# Nanobody design review: the YrzF interface

The target is YrzF, a putative serine/threonine-protein kinase from Bacillus subtilis.

Target sequence: MLTKAEALAHTVIYRKNSRFDKVKEKSEELTLIGKGRSAYVFALTEGGRKMALKVFFPEYQATAVKEAAIYEKLAGSAFYPDIYETGDSFILMEYIKGETFYNCLKKGIAISDDMIQQVEEALSDARAAGLNPSDIHLRNLILTETGAVRVIDVARFEQTKTCTQWDDLKSAYHALYKKPIFPKKIPGFWLEIIAFLYKKDWFQKHFAQRKRKYS

Starting nanobody: EVQLLESGGGEVQPGGSLRLSCAASGFTLSEFYMSWYRQAPGKQREWVSTIGFLGRTNYAESVKGRFTISRDNAKNTLYLQMSSLRAEDTAVYYCAKLLGGRNFRSAEGVDYWGQGTLVTVKP

Predicted complex (target, then binder):
């Protein structure tokens, strides 16, 4: 017997595309709120409670199982979405209402020491669970209306590679953001430029090559 | 309709063993967090054990090493194997389907309760 969430997940029909799958059909109860490499995320409401339903592409069911296992290890932590139900192709989870740290910078909402400390505690919870918190960037950190910080997108938390993204962000916070002259509201295009340069690993490679002096 | 039907309670001597069962209907048990709670006379319901989607288990410190939560997905049935029973384990034991994993140690996180099955450990 199918639950409502499982039934709704099965209504989602994807159309093959040369670049990525697209939603062909879905229940009217589902509202598309996001997409990623392996899944689309929908909002739904049941019993007056808004929830997020992540529906994985057919070829990514193994990814769904892996992500569910990561969330199971994080059960009990207040910093990660609560998980209500999981199946072979879907995860039903808490809908998190709030502003990403990216949007906080864009809108001029102050990022405080308390918010940084909450991220540190969230990463500590993950390490205590045997995970390696990875892909920690401004779009994966959400400030809720209550001042609670939440971390989303745990897909990479089982990787073994060293990840410096959070250390870099924390260093920039203390070295630059907290300075009185630093603007607390940053235009979106500057944030995109900074993110683009960081993703290309350009400045890190430049400093390393410059020190070695090879031609 | 969601139903949780516990069985396997009874009287046992100290040091003895019992296995509780909870037959679930109206949902697929393995898609949710499932727990056992217990309530001794005159006390609040307390968390005993939880099993997650992929079989990860958690236990209250007072039962760790003595109790084992498990499930049989083909029978849609949750189990609690209790061993080395003590007088303080005397309680009504409840099967519970949880809303989610965040508050699994709290009764506030329970979506549906079973009717309960009495376990009595004789002094």
């Amino acid at each position: 017997m199918l639950t409502k969430a499982e039934a709704l997940a099965h209504t989602v029909i994807y159309r093959k595309n040369s670049r990525f799958d697209k939603v062909k059909e879905k229940s009217e109860e589902l509202t598309l709120i996001g997409k990623g490499r392996s899944a689309y995320v929908f909002a739904l409401t049941e019993g007056g409670r808004k929830m997020a339903l992540k529906v994985f592409f057919p070829e990514y069911q193994a990814t769904a199982v892996k992500e569910a296992a990561i969330y199971e290890k994080l059960a009990g932590s207040a910093f990660y979405p609560d998980i209500y139900e999981t199946g072979d192709s879907f995860i039903l989870m808490e809908y998190i209402k709030g502003e990403t740290f990216y949007n906080c910078l864009k809108k001029g909402i102050a990022i405080s020491d308390d918010m940084i400390q909450q991220v540190e505690e969230a990463l500590s919870d993950a390490r205590a669970a045997g995970l390696n918190p990875s892909d920690i960037h401004l779009r994966n950190l959400i400030l809720t209306e209550t001042g609670a910080v939440r971390v989303i997108d745990v897909a990479r938390f089982e990787q073994t590679k060293t990840c410096t993204q959070w250390d870099d962000l924390k260093s920039a916070y203390h070295a630059l953001y907290k300075k009185p002259i630093f603007p607390k509201k940053i235009p979106g295009f500057w944030l995109e430029i900074i993110a683009f340069l960081y993703k290309k690993d350009w400045f890190q490679k430049h400093f390393a090559q410059r020190k070695r002096k090879y031609s | 309709e969601v139903q949780l039907l516990e069985s396997g309670g009874g009287e046992v001597q100290p040091g003895g063993s019992l296995r509780l069962s909870c037959a679930a209907s109206g949902f697929t048990l393995s898609e949710f967090y499932m727990s056992w709670y217990r309530q001794a006379p005159g006390k609040q319901r307390e968390w005993v054990s939880t099993i997650g989607f992929l079989g990860r288990t958690n236990y209250a410190e007072s039962v760790k090493g003595r109790f084992t939560i498990s499930r049989d997905n083909a029978k849609n049935t949750l189990y609690l194997q209790m061993s080395s029973l003590r007088a303080e384990d005397t309680a009504v034991y409840y099967c519970a389907k949880l809303l989610g994993g965040r508050n699994f140690r709290s009764a506030e996180g329970v979506d549906y309760w079973g009717q309960g099955t009495l376990v009595t450990v004789k002094p």

The site on YrzF spans a helix bearing V65, A68, A69 and E72, a loop from A75 to I83, and a strand from Y84 to T86. Several acidic side chains lie among its nonpolar patches.

Every structure and outcome here is computed, not measured. Numbering is sequential along each chain, with no antibody scheme. Each round mutates the baseline, the best nanobody so far.

## 1. G101->Y

G101->Y in CDR3 leaves predicted binding about level, so the baseline stands. The tyrosine keeps the backbone hydrogen bond to target D82 and rests against A75 and G76, without evident benefit.

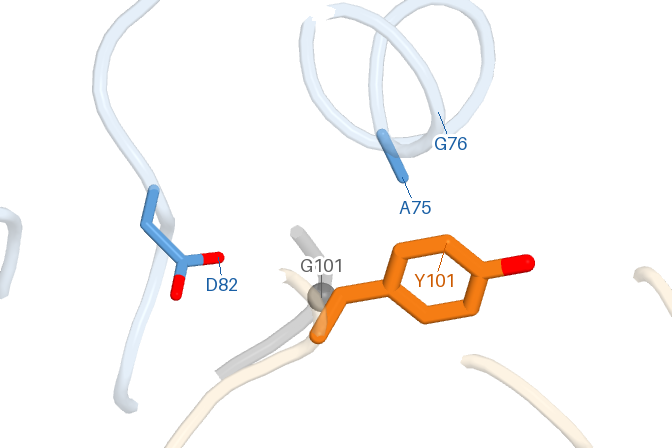
G101->Y (old side chain gray, new orange) is shown with target A75, G76 and D82 (blue). In every panel, a dashed line is a polar contact in that particular model; some don't hold up in repeat predictions, and the text doesn't count them.

## 2. G100->H

G100->H is predicted to diminish binding sharply and is dropped. This CDR3 glycine only grazes target D82, I83 and Y84, yet with histidine the nanobody cannot be placed reliably. There may be no room for a side chain.

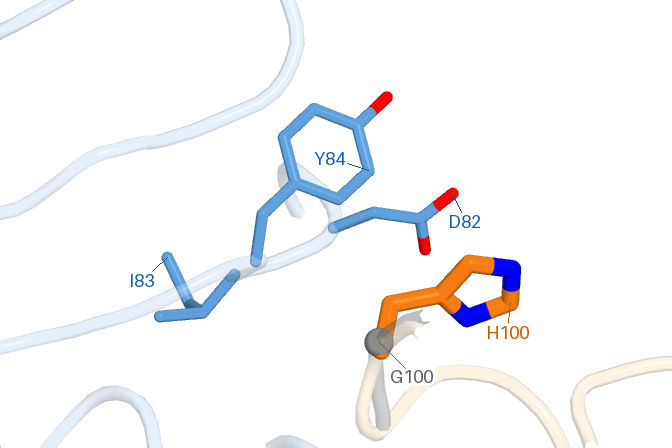
G100->H is shown with target D82, I83 and Y84.

## 3. G52->H and L54->E

Together, G52->H and L54->E in CDR2 greatly diminish predicted binding, and neither is kept. In the baseline, G52 brushes target E72, while L54 covers target A68 and A69. The mutant has no dependable pose. Crowding or repulsion from target E72 could be responsible.

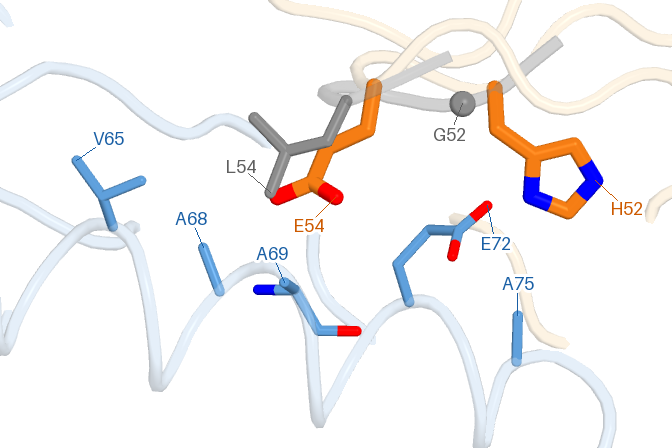
G52->H and L54->E appear with target A68, A69 and E72.

## 4. G101->W

G101->W is predicted to diminish binding, so glycine stays. Tryptophan lies against target A75 and hydrogen-bonds to its backbone, but binder R56 trades its packing on target E72 and K73 for a bond to the K73 backbone. A ring system larger than tyrosine's may shift the fit.

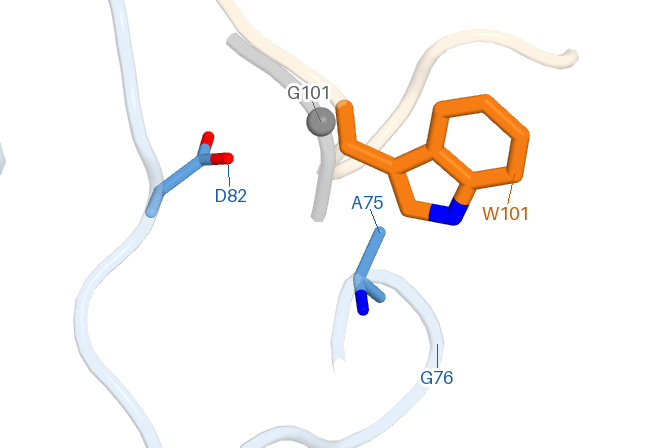
G101->W appears with target A75, G76 and D82.

## 5. F32->Y

In CDR1, F32->Y diminishes modelled binding and is set aside. Phenylalanine touches target T3 and E85; tyrosine hydrogen-bonds to E85 but leaves T3. Binder E31 also loses its backbone bond to target T86, and these losses apparently outweigh new packing by CDR3.

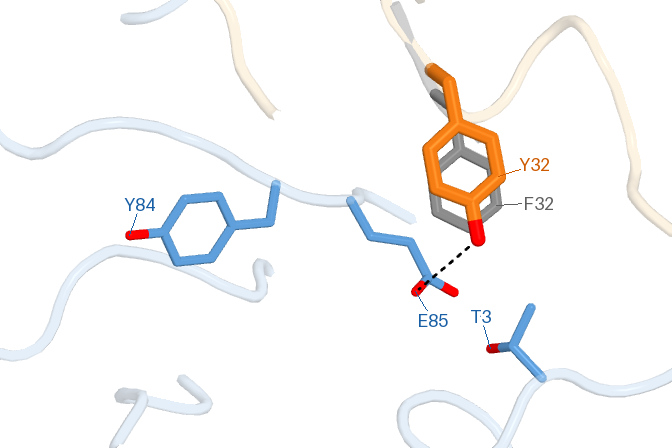
F32->Y is drawn with target T3, Y84 and E85.

## 6. G100->N

Predicted binding diminishes steeply with G100->N, which is discarded. As with histidine, glycine's light contact with target D82, I83 and Y84 gives way to an uncertain pose. This suggests a need for glycine's small size or backbone freedom.

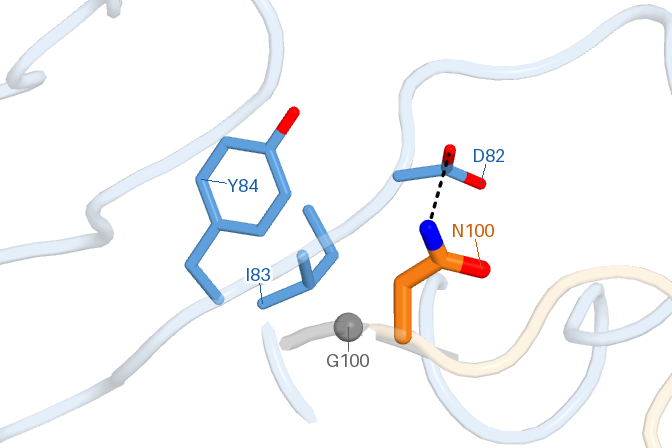
G100->N is drawn with target D82, I83 and Y84.

## 7. E31->S

E31->S in CDR1 is predicted to boost binding and enters the baseline. Glutamate sits near the acidic target residues E6 and E85, so serine probably relieves repulsion. It also preserves the backbone pairing with target T86 and adds another hydrogen bond to that backbone.

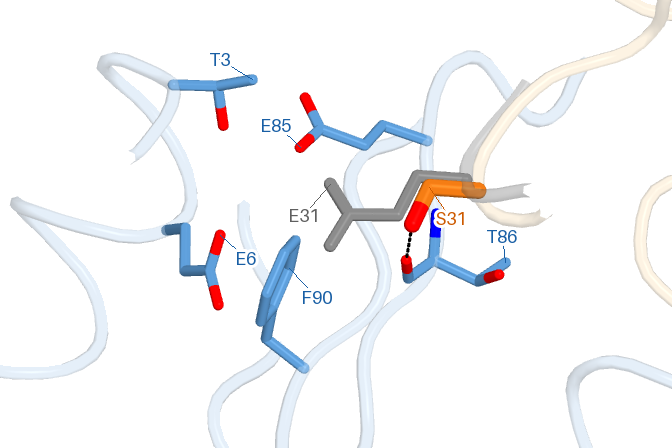
E31->S is shown with target E6, E85 and T86.

## 8. L54->N, R56->N and G101->K

Combining L54->N, R56->N and G101->K boosts predicted binding, and all three carry forward. Binder N56 adds a hydrogen bond to target E72, a good partner for an amide. Binder N54 and K101 retain their predecessors' contacts with the target helix and D82, respectively. The new bond may help, but no mutation is isolated.

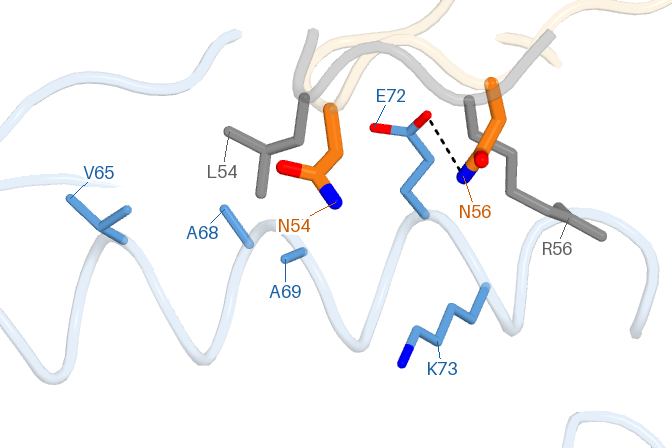
L54->N and R56->N are shown with target A69, E72 and K73.

## 9. N54->F

N54->F makes no clear difference to predicted binding, and the baseline holds. The ring extends packing from target A69 to V65, A68 and E72. Binder N56 loses its backbone bond to target E72, perhaps cancelling the gain.

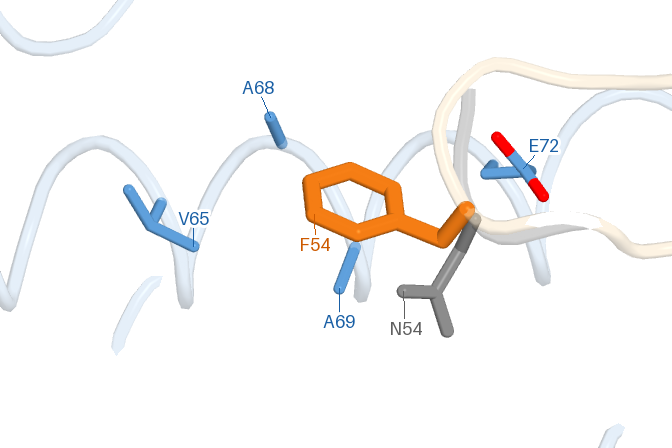
N54->F appears with target V65, A68, A69 and E72.

## 10. K101->T

K101->T is predicted to boost binding slightly and is adopted. Lysine offers only a backbone bond to target D82. Threonine keeps it, nestles against target A75 and I83, and hydrogen-bonds to the backbones of G76 and I83. Its short, branched side chain may let the loops settle together; binder Y33 and F104 also gain packing on target A75.

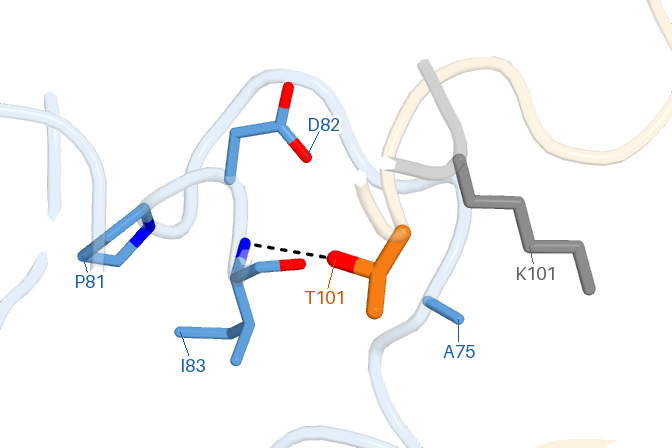
K101->T appears with target A75, D82 and I83.

## 11. F53->W

Modelled binding is essentially unchanged by F53->W in CDR2, so phenylalanine remains. Both rings contact target I83 and T86. Tryptophan adds packing on target A68 and E72 and a bond to the A68 backbone, possibly offset by lost hydrogen bonds from binder positions 53 and 56 to target E72.

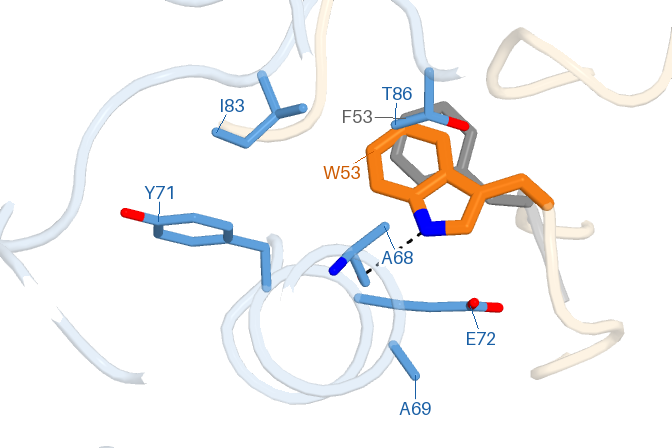
F53->W is drawn with target A68, E72, I83 and T86.

## 12. N54->F and L99->R

Pairing N54->F with L99->R gives a slight predicted boost, and both join the baseline. Phenylalanine again spreads across the target helix. In CDR3, arginine packs against target R49, which leucine only skims, despite their shared positive charge. The neutral result in round 9 points toward arginine as the contributor, but that baseline differs, so credit is uncertain.

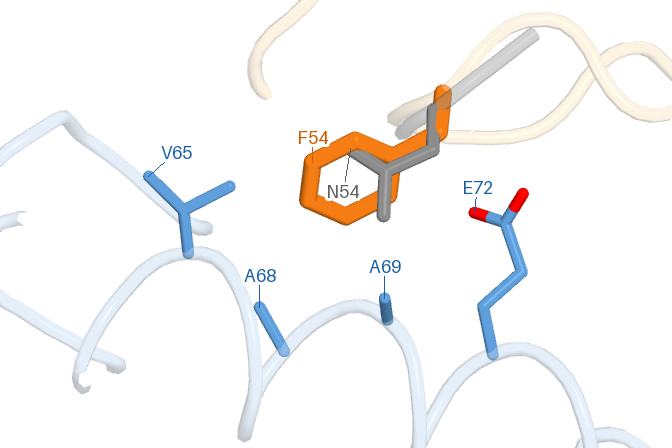
N54->F is drawn with target V65, A68, A69 and E72.

## 13. F32->R, Y33->N and F54->H

F32->R, Y33->N and F54->H together are predicted to diminish binding greatly, and none is retained. Binder R32 forms a salt bridge with target E85 but leaves T3. Binder N33 gives up target E72 and A75, and the histidine covers less of the helix. Binder S31 also loses its bonds to target T86. Reduced aromatic packing is a plausible cause, though the effects cannot be separated.

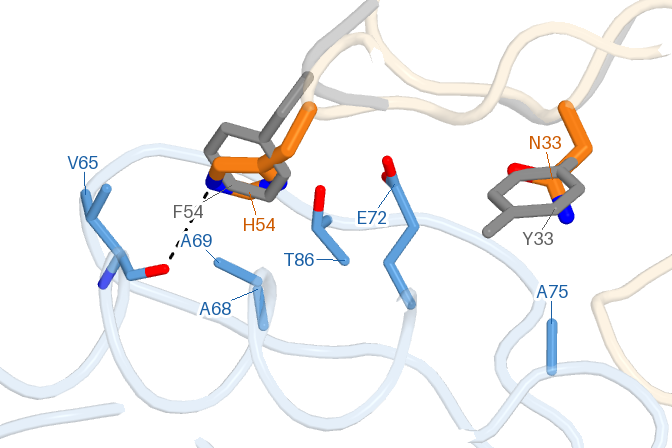
Y33->N and F54->H are shown with target V65, A68, A69, E72 and A75.

## 14. S31->E

The reversal S31->E slightly diminishes predicted binding, so serine stays. Glutamate gains packing on target T86 and G87 but forfeits serine's extra hydrogen bond and returns negative charge beside target E6 and E85. This supports the reading of round 7.

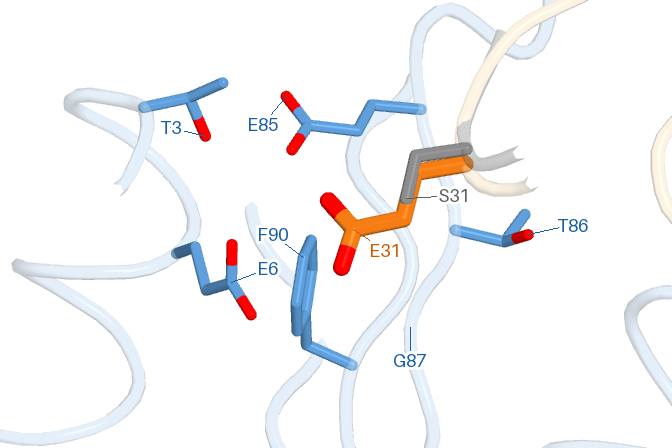
S31->E is shown with target E6, E85, T86 and G87.

## 15. R99->N and F104->S

With R99->N and F104->S in CDR3, computed binding diminishes sharply, and the baseline stands. Asparagine loses target R49 and hardly reaches Y84, while serine abandons target A75 and G76. Binder Y33 and F54 shed contacts too, suggesting that one or both larger side chains steady the wider interface.

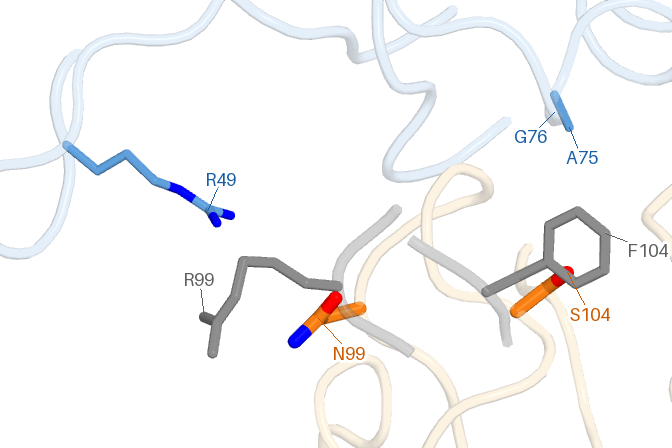
R99->N and F104->S appear with target R49, A75 and G76.

## 16. G52->R and T101->N

G52->R with T101->N is predicted to diminish binding severely, and both are dropped. No reliable pose emerges to explain why. Arginine may not fit where glycine skirts target E72, echoing round 3, or asparagine may disrupt threonine's bonds to the target loop.

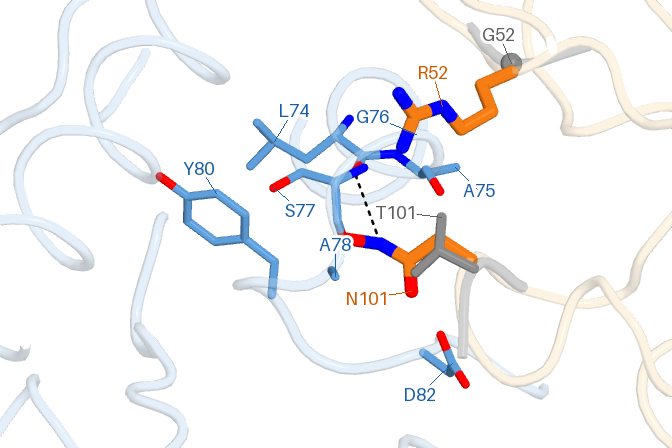
G52->R and T101->N appear with target A75, G76 and D82, with the old binder laid onto the new pose.

## 17. G55->R

G55->R in CDR2 is about neutral for predicted binding and is not adopted. Like glycine, arginine makes only glancing contact with target E72, and no salt bridge forms despite the opposite charges.

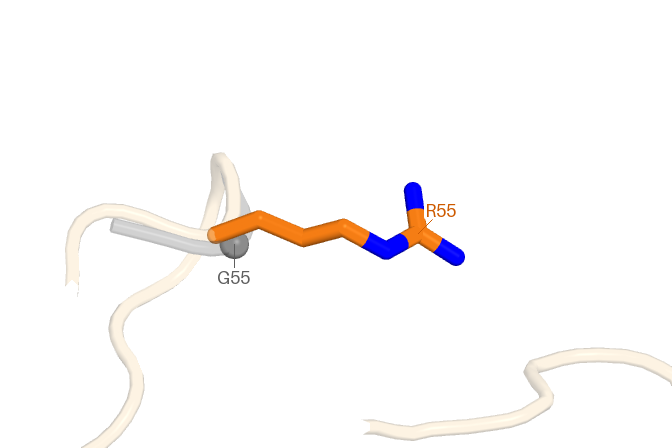
G55->R is shown with no target residue near enough to draw.

## The resulting design

The best design is the round 12 baseline, carrying E31->S, L54->F, R56->N, L99->R and G101->T. It is predicted to bind far better than the start, and its interface is modelled with confidence.

Final sequence: EVQLLESGGGEVQPGGSLRLSCAASGFTLSSFYMSWYRQAPGKQREWVSTIGFFGNTNYAESVKGRFTISRDNAKNTLYLQMSSLRAEDTAVYYCAKLRGTRNFRSAEGVDYWGQGTLVTVKP

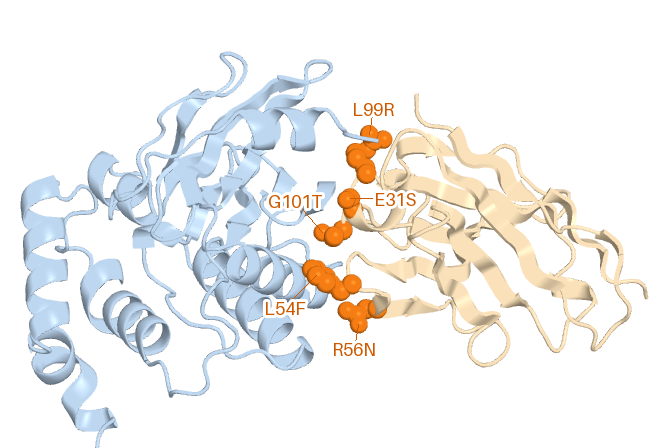
The whole complex shows YrzF in pale blue and the nanobody in pale orange, with side chains that differ from the start as orange spheres.

## What YrzF wants from a binder

In CDR1, the predictions favor a small, neutral S31 bonding to the backbone of target T86, with aromatic F32 against target T3 and E85, and Y33 against target E72 and A75.

In CDR2, they favor an aromatic ring at 53 over target I83 and T86, and a hydrogen-bond donor such as N56 facing target E72. Position 54 accepts phenylalanine or asparagine against the helix.

In CDR3, the favored arrangement has glycine at 100, compact T101 paired with the target loop, R99 against target R49, and F104 over target A75 and G76. Binder R102 forms a salt bridge with target E94, though no round tests its importance.

The predictions argue against glutamate at binder position 31, tyrosine at 32, tryptophan at 101, replacing G100, or removing several packing side chains at once. Large residues at 52 also look risky, although they appear only alongside other mutations. Extra contacts alone are a poor guide, since local gains often come with losses elsewhere.